Side-chain changes in a minibinder designed against a Spiroplasma nuclease

The target is a putative pre-16S rRNA nuclease from Spiroplasma, possibly a single domain of the full protein. Its site combines a short loop and strand with a neighbouring helical surface, and presents both hydrophobic and charged side chains. All structures and binding outcomes described here come from a structure prediction model, and none has been measured.

Target sequence: MKYLAIDLGSKTLGLARGTGLIASPWKTLRFKENDFDQALQGLLLAIKEYQPDEIILGYPLNMNGSIGESAETVLQFKKMLEEKIDSEIAIVLLDERRTTFSANQVLIAADLSRKARKEKKDQVAATIILQTYFDKINFQKQRKEEDNDK

Starting binder sequence: NLEELEDELFDLAIELEMIKRFYERFMEENPGKMSKKLMKELMRDFKRIVKRMIRVLEEMEEAEEEENQ

Backbone model:
């Protein structure tokens, strides 16, 4: 099963991919600020290339759980994406308030150069989104197996 | 080329960090131990990543030697 995660910014799409256990950074797509039609066109090429079964879209709620401007933008982008892709591809919103690490913390812990930390931050943010999702499904699977053994 | 190899090394370093963090979080949230199946899957990914990192570093050395000649 192939997964694609997306971190939607105002000028960038951070992309990560994986098969259900460990997420990997893939690439950053750049577009004119707030030109989400351009963002979508670039994303459709990436989807055609990778052929994901499931798409994980970061969902930046306000810390109090309310929907702010960024979260509304993501919801609108999700709708645009759904209109253009195979309906069998599931799109999952991931609540970004639950991610436990920032891209900066990951880049520092991986002992990467200051240049790499600047250039690759959006891809790593998408990787953290996808890894958060993988942690959730694998921890849930392990708990289910433990319950069945009892 | 070196730029492509550096990008691949970056991706592999991030994957390794994700393995470390998955293990740490799993053990914190699951006071029992990881199932044999899940541990085997994690170790397979770890071995794949390390093997590829070694190869990438070797290719980078070869590319630098060609550039200096």
């Amino acid at each position: 099963m192939k997964y694609l995660a997306i971190d939607l910014g105002s000028k960038t799409l951070g992309l990560a991919r994986g098969t259900g256990l460990i997420a990997s950074p893939w690439k950053t797509l750049r577009f004119k600020e707030n030109d989400f039609d351009q963002a979508l066109q670039g994303l459709l090429l990436a989807i055609k290339e990778y052929q994901p079964d499931e798409i994980i879209l970061g969902y930046p709620l306000n810390m109090n759980g309310s929907i702010g401007e960024s979260a509304e933008t993501v919801l609108q982008f999700k709708k645009m994406l759904e209109e253009k892709i195979d309906s069998e591809i599931a799109i999952v919103l991931l609540d970004e308030r639950r991610t436990t690490f920032s891209a900066n913390q990951v880049l520092i812990a991986a002992d990467l150069s200051r240049k790499a930390r600047k250039e690759k931050k959006d891809q790593v943010a998408a990787t953290i989104i996808l890894q958060t999702y993988f942690d959730k499904i694998n921890f849930q699977k392990q708990r289910k197996e433990e319950d069945n053994d009892k | 080329n070196l730029e492509e190899l550096e990008d691949e090394l970056f991706d592999l370093a991030i994957e390794l960090e994700m393995i470390k963090r998955f293990y740490e979080r799993f053990m914190e949230e699951n006071p029992g131990k990881m199932s044999k199946k899940l541990m085997k899957e994690l170790m397979r990914d770890f071995k794949r990543i390390v093997k590829r990192m070694i190869r990438v570093l070797e290719e980078m050395e070869e590319a630098e030697e060609e550039e200096n000649q």

The binder has 69 residues, forming two helices joined by a loop. Its first helix runs from target Lys120, past Ser24 and Pro25, to Phe139. The binder loop lies beside target Gln142, and the second helix meets target Leu21 and Ile22. Each trial applies changes to the best design so far, called the template, and is compared with it. The template is kept unless a replacement is stated.

Trial 1, A13I/L38M, scores below the starting design. Binder Ala13 and Leu38 only graze the target, whereas Ile13 rests against target Ala110 and Met38 against target Asn138. Elsewhere, binder Phe10, Ile14 and Arg21 lose contact with target Pro25, Leu112 and Phe101, respectively. The added packing may come at the expense of the first helix's fit.

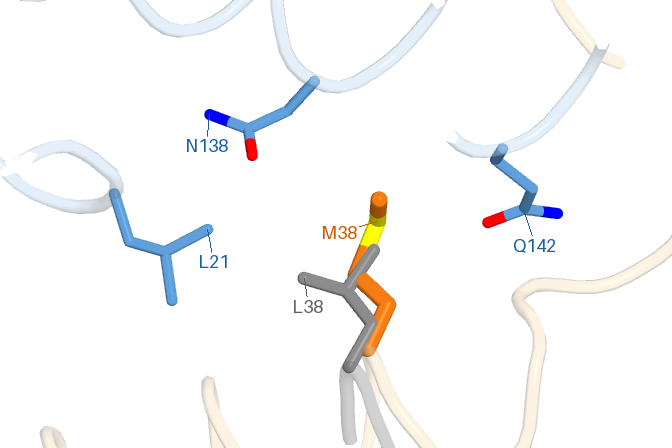
L38M beside target Leu21, Asn138 and Gln142, with the old side chain in gray, the new one in orange and target residues in blue. Here and below, any dashes link polar atoms that lie close in one sampled model; the text goes by what most predictions agree on, which may be fewer bonds.

Trial 2, F10A/F26H/N30Q/M53I, gives a poorer predicted binder. Binder Phe10 covers a broad patch including target Pro25, Leu112 and Val124, which alanine largely vacates. Binder His26 scarcely reaches target Phe139 and Gln142, the partners of Phe26, although Gln30 now engages both. Binder Phe22 and Arg25 also lose target Phe139, while position 53 stays outside the interface. Thinner packing at either end of the helix could be responsible.

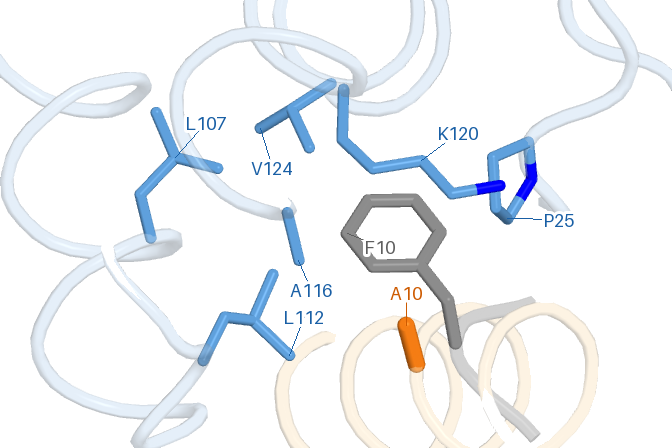
F10A among target Pro25, Leu107, Leu112, Ala116, Lys120 and Val124.

In trial 3, M18Q/L42Q, predicted binding is far weaker. In the template, binder Met18 lies against target Val106, Thr127 and Gln131, and binder Leu42 covers target Leu21 and Ile22. The variant cannot be placed reliably, so its contacts are unknown. Both changes put a polar amide where a hydrophobic group packs, which probably makes burial more costly.

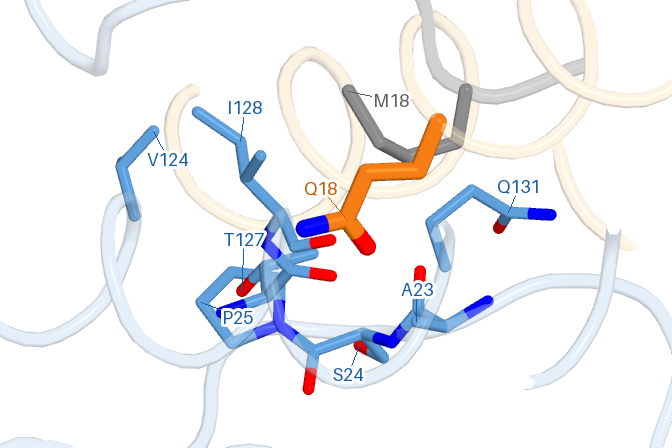
M18Q near target Pro25, Thr127 and Gln131, with the variant overlaid on the template's pose.

Trial 4, D11W/R21I/N30Q/L42Y, has a strongly negative predicted effect. The template's Asp11 touches target Pro25, its Arg21 lies on target Phe101 and Val106, and its Leu42 meets target Leu21 and Ile22; Asn30 is peripheral. No dependable complex emerges for the variant. The new rings may crowd the interface, but the loss cannot be assigned to one change.

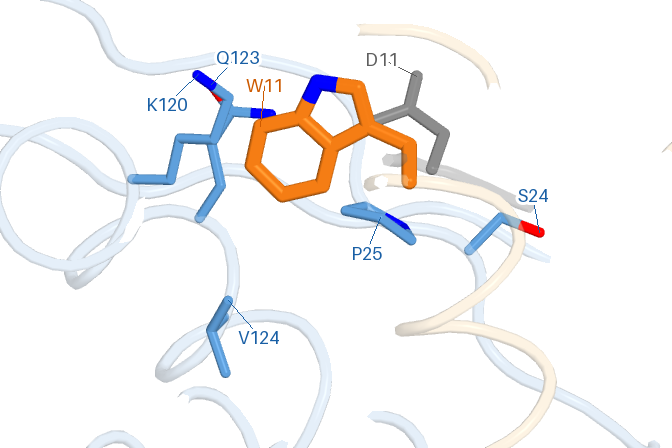
D11W with target Ser24, Pro25, Lys120, Gln123 and Val124.

Trial 5, E15H/L38Y, scores far below the template. Before the changes, binder Glu15 packs against target Ser24 and hydrogen-bonds to it, while binder Leu38 brushes target Leu21 and Asn138. Afterwards, the binder's placement is uncertain. Rigid rings may fit poorly at one or both positions.

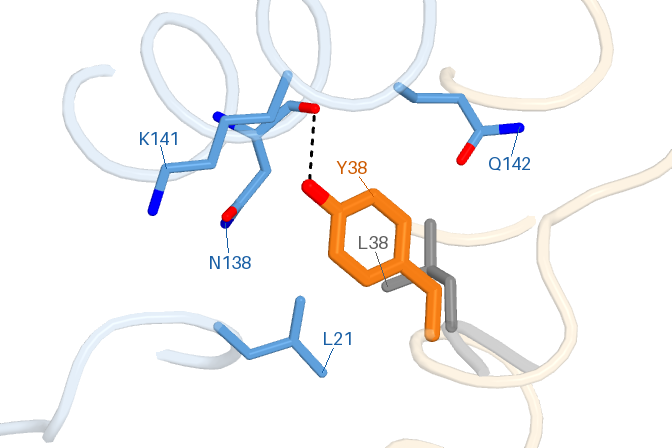
L38Y beside target Leu21, Asn138, Lys141 and Gln142.

Trial 6, D7S/F10A/E17Q/I19V, yields a better predicted binder and becomes the template. Binder Ser7 hydrogen-bonds to target Lys120 in place of the Asp7 salt bridge. Binder Ala10 retains only target Leu112 from the phenylalanine's patch, but binder Asp11 gains a salt bridge to Lys120 and Ile14 packs against that lysine. The same gains accompany F10A in trial 2, suggesting that removing the ring gives its neighbours access.

Binder Gln17 keeps the glutamate's contacts with target Val106 and Ala109, adding packing against Ala110 and a hydrogen bond to the Ala109 backbone. Unlike a carboxylate, its amide can donate such a bond. Binder Val19 still meets target Ile22. The improvement belongs to the four changes together.

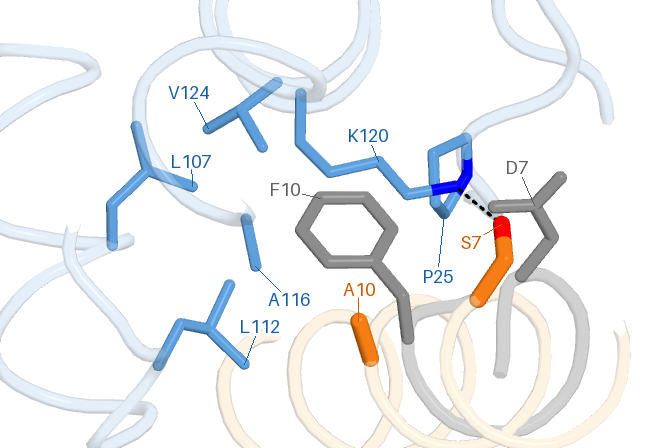
F10A and D7S with target Pro25, Leu112, Ala116, Lys120 and Val124.

Trial 7, E15N/V19L, makes predicted binding much weaker. Binder Asn15 preserves the glutamate's interactions with target Ser24 and adds a hydrogen bond to the target Ala23 backbone. Binder Leu19, like valine, rests on target Ile22. These contacts do not explain the loss, and they show that an extra hydrogen bond need not improve a design.

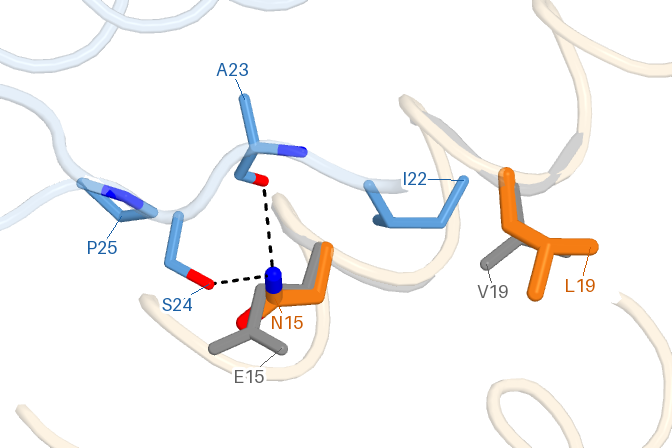
E15N and V19L against target Ile22, Ala23, Ser24 and Pro25.

Trial 8, S7W/E29W, scores about level with the template and is not carried forward. Binder Trp7 trades the serine's hydrogen bond for packing against target Lys115, Ala116, Glu119 and Lys120. Binder Trp29 keeps target Phe139 and adds Arg143. In the binder loop, Asn30 gains a hydrogen bond to target Glu146, but Lys33 and Ser35 lose their backbone bonds to target Gln142. Gains and losses may cancel.

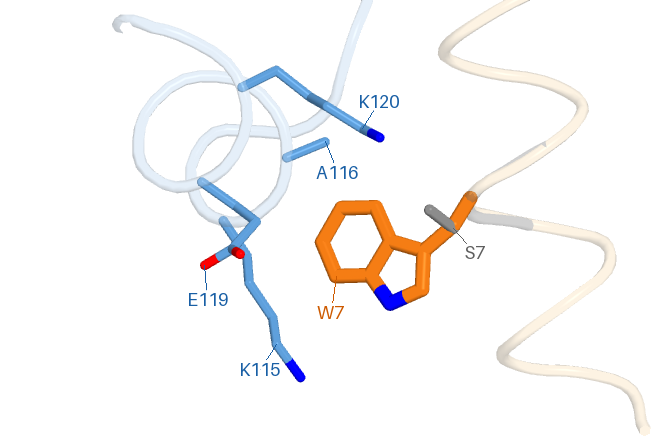
S7W beside target Lys115, Ala116, Glu119 and Lys120.

In trial 9, E15M/N68A, the predicted effect is roughly neutral. Binder Met15 stays against target Ser24 without the glutamate's hydrogen bond, and binder position 68 has no lasting target contact in either form. That hydrogen bond therefore appears dispensable.

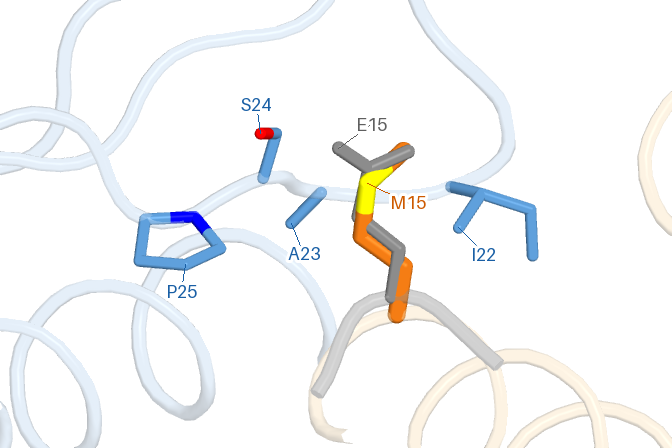
E15M with target Ile22, Ala23, Ser24 and Pro25.

Trial 10, E15M/E67L, also leaves predicted binding essentially unchanged. Binder Met15 again keeps only the packing against target Ser24, and binder position 67 remains off the interface. Binder Arg21 loses target Phe101 with no evident penalty, suggesting that this contact matters little.

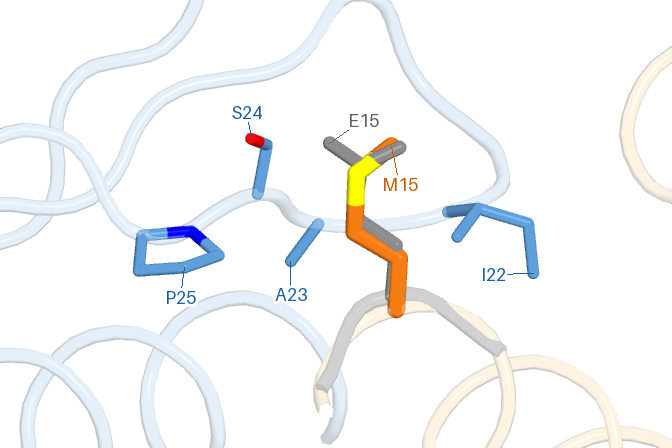
E15M alongside the target segment from Ile22 to Pro25.

Trial 11, E15S/M18Q, produces a much poorer predicted binder. Binder Ser15 retains a hydrogen bond to target Ser24 but loses the packing, the reverse of methionine. Binder Gln18 still meets target Thr127 and Gln131 but loses Val106. M18Q also features in the large loss of trial 3, which suggests a need for nonpolar bulk here, although neither trial isolates it.

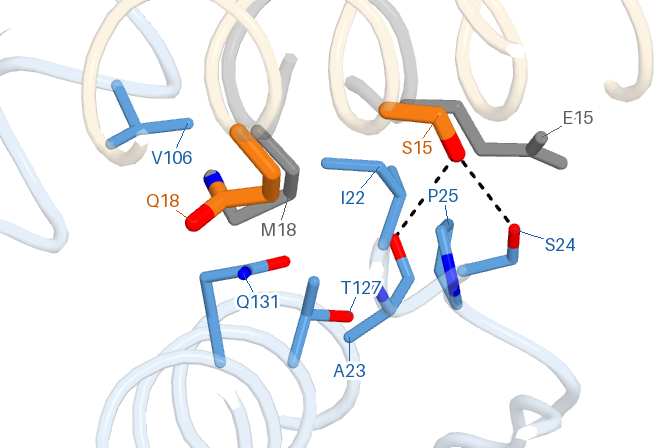
M18Q and E15S with target Ser24, Val106, Thr127 and Gln131.

Trial 12, E15D/F22I/E29R/K33E, scores far below the template. Binder Phe22 ordinarily spans target Leu21, Asp135, Asn138 and Phe139, while binder Glu15, Glu29 and Lys33 meet target Ser24, Phe139 and Gln142, respectively. The variant has no trustworthy bound arrangement. Losing the ring that links the target's loop and helix is a plausible cause, as are the shorter side chain at position 15 and the charge reversals.

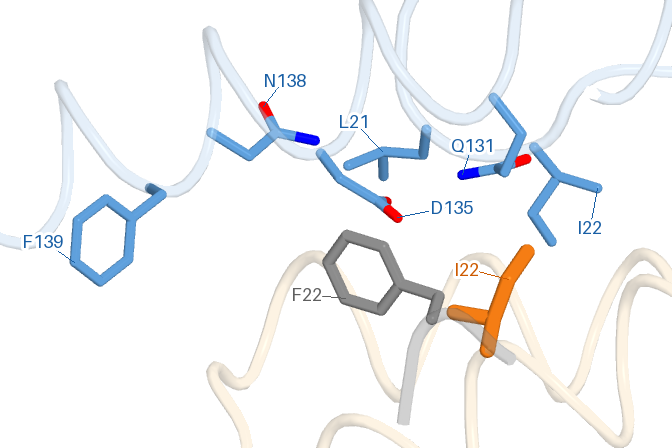
F22I among target Leu21, Ile22, Asp135, Asn138 and Phe139.

Trial 13, R21I/D45M, is about as good a predicted binder as the template, which stays in place. Binder Ile21 takes over the arginine's contact with target Phe101, and binder Met45 the aspartate's contact with target Ile22. Binder Arg25 gains a hydrogen bond to target Thr132 and packing against Asp135. The two replaced charges appear unnecessary, but hydrophobic substitutes bring no clear benefit.

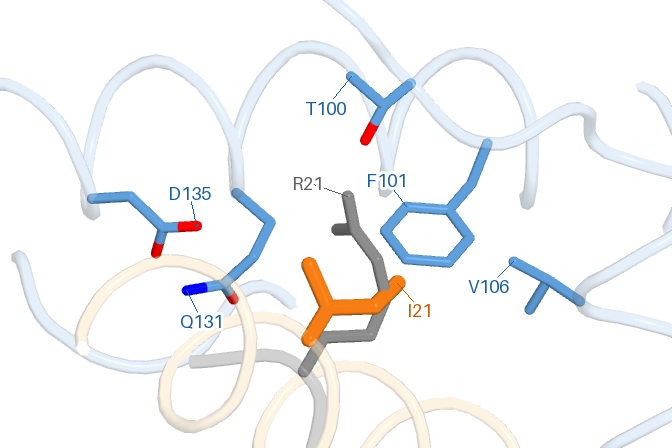
R21I near target Thr100, Phe101, Val106, Gln131 and Asp135.

For trial 14, A10T/D11N/F26I/E41W, the predicted effect is large and negative. Binder Thr10 adds contact with target Lys120, and Trp41 packs against target Leu21 more fully than glutamate. However, binder Asn11 reduces the Lys120 salt bridge to a hydrogen bond, and Ile26 keeps target Phe139 but loses Gln142. The binder loop's backbone bonds to Gln142 also disappear, as does binder Phe22's contact with Phe139. Losses at both ends seem to outweigh the new packing.

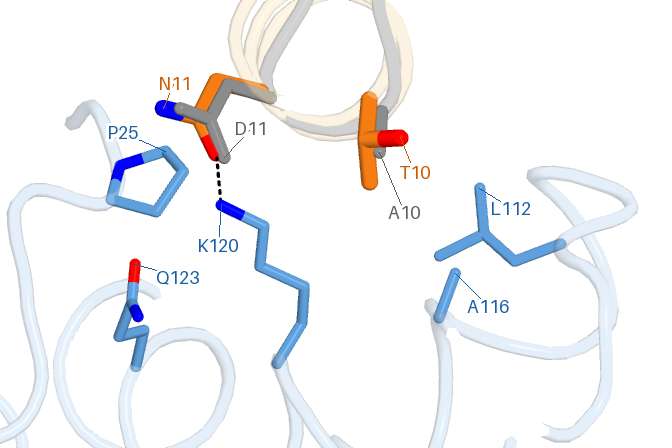
D11N and A10T with target Pro25, Leu112, Ala116, Lys120 and Gln123.

With A10Q/K33H in trial 15, predicted binding is far weaker. The binder adopts a different pose, in which Gln10 skims target Ile22 and Ser24, away from alanine's partner, target Leu112. Binder His33 lacks the lysine's backbone bond to target Gln142. A long polar side chain may suit the Leu112 patch poorly, though either change could drive the move.

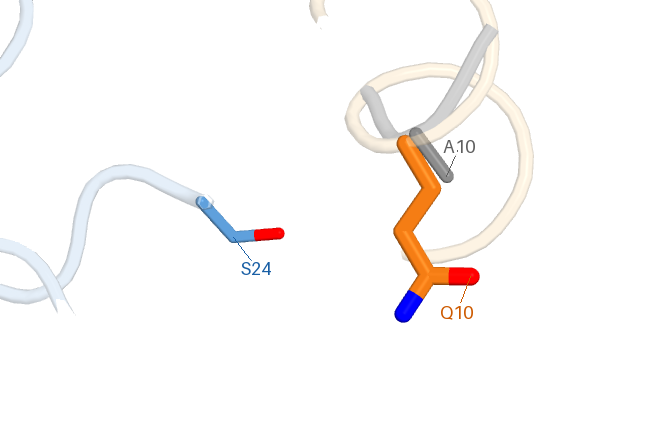
A10Q near target Ser24, with the old binder overlaid on the new pose.

Trial 16, M18L/F22R/E41M/D45W, gives a far poorer predicted binder. The template's Met18 and Phe22 pack at the centre of the site, while its Glu41 and Asp45 border target Leu21 and Ile22. The variant's position is too uncertain for contacts to be read. A branched side chain at 18 and a charge at 22 may disrupt the central packing, although the other changes could contribute.

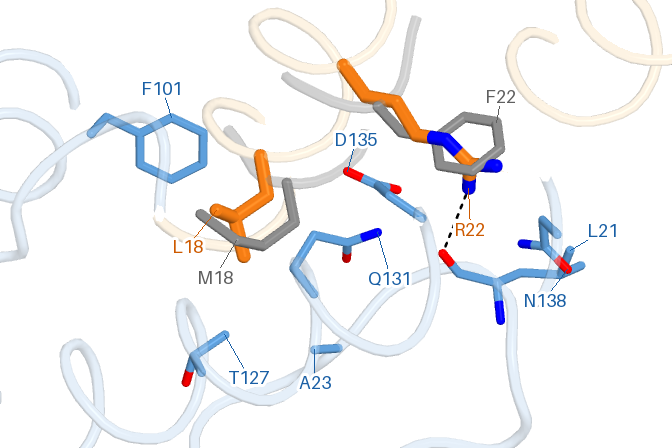
F22R and M18L with target Leu21, Phe101, Thr127, Gln131 and Asp135.

Trial 17, E15M/N30M, scores above the template and replaces it. Binder Met15 again packs against target Ser24 without a hydrogen bond. Where binder Asn30 hardly reaches target Phe139 and Arg143, Met30 lies against both, as suits a flexible nonpolar chain beside an aromatic ring and arginine's aliphatic stem. Because E15M gives level results in trials 9 and 10, N30M is the likelier source of the gain, though it is not tested alone.

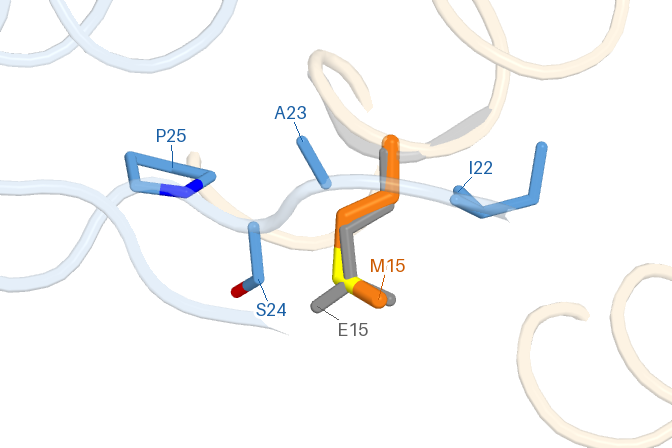
E15M next to target Ile22, Ala23, Ser24 and Pro25.

Trial 18, S7E/I14F/R21W/R25V, has a strongly negative predicted effect. In the template, binder Ile14 fits among target Pro25, Leu112, Lys120 and Val124, and binder Arg25 pairs with target Asp135 while lying on Phe139. Binder Ser7 hydrogen-bonds to target Lys120, and Arg21 has no steady partner. The variant yields no reliable placement. An oversized ring at 14 and the removal of the salt bridge at 25 are both plausible reasons.

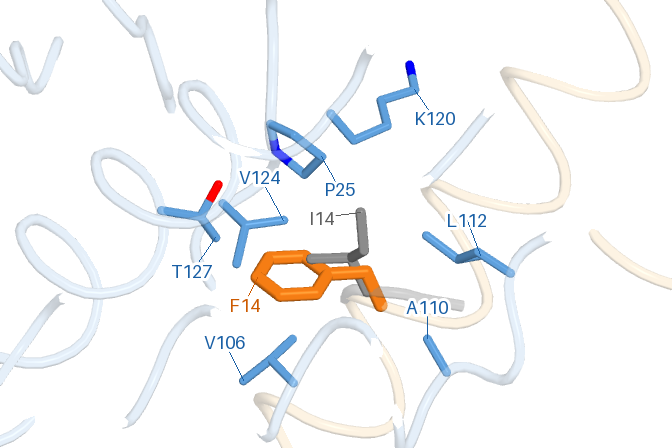
I14F among target Pro25, Leu112, Lys120 and Val124, with the variant overlaid on the template's pose.

The best design is that of trial 17. It carries D7S/F10A/E15M/E17Q/I19V/N30M and is a far better predicted binder than the starting design, with a confidently modelled interface.

Final binder sequence: NLEELESELADLAIMLQMVKRFYERFMEEMPGKMSKKLMKELMRDFKRIVKRMIRVLEEMEEAEEEENQ

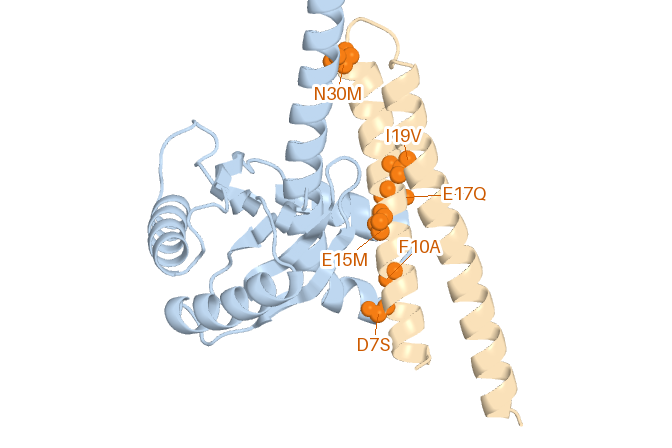
The whole final complex, with the target in pale blue, the binder in pale orange and side chains that differ from the start as orange spheres.

Against this target, the predictions favor a binder helix with a hydrophobic ridge of Ile14, Met18, Phe22 and Phe26. This places a branched aliphatic group by target Pro25 and Val124, a flexible nonpolar chain by Thr127 and Gln131, and aromatic rings around Phe139. Binder Met30 extends the ridge toward target Arg143, while binder Val19 and Leu42 cover target Ile22. At binder position 15, the long side chains of glutamate and methionine are both accepted beside target Ser24.

Polar contacts flank this ridge in the favored design. Binder Ser7 and Asp11 engage target Lys120 next to a small Ala10, and neutral Gln17 lies on target Ala109 and Ala110. Binder Glu3 and Arg25 form salt bridges with target Lys115 and Asp135, respectively, and the binder loop makes backbone hydrogen bonds to target Gln142.

The predictions disfavor binders with polar residues at 10 or 18, short polar residues or histidine at 15, a ring at 14, or no phenylalanine at 22 or 26, as well as those that give up the charge at 11 or 25. These preferences are inferred from combined changes. Added bulk at the periphery seldom helps, and is best considered only where the existing packing and polar contacts are preserved.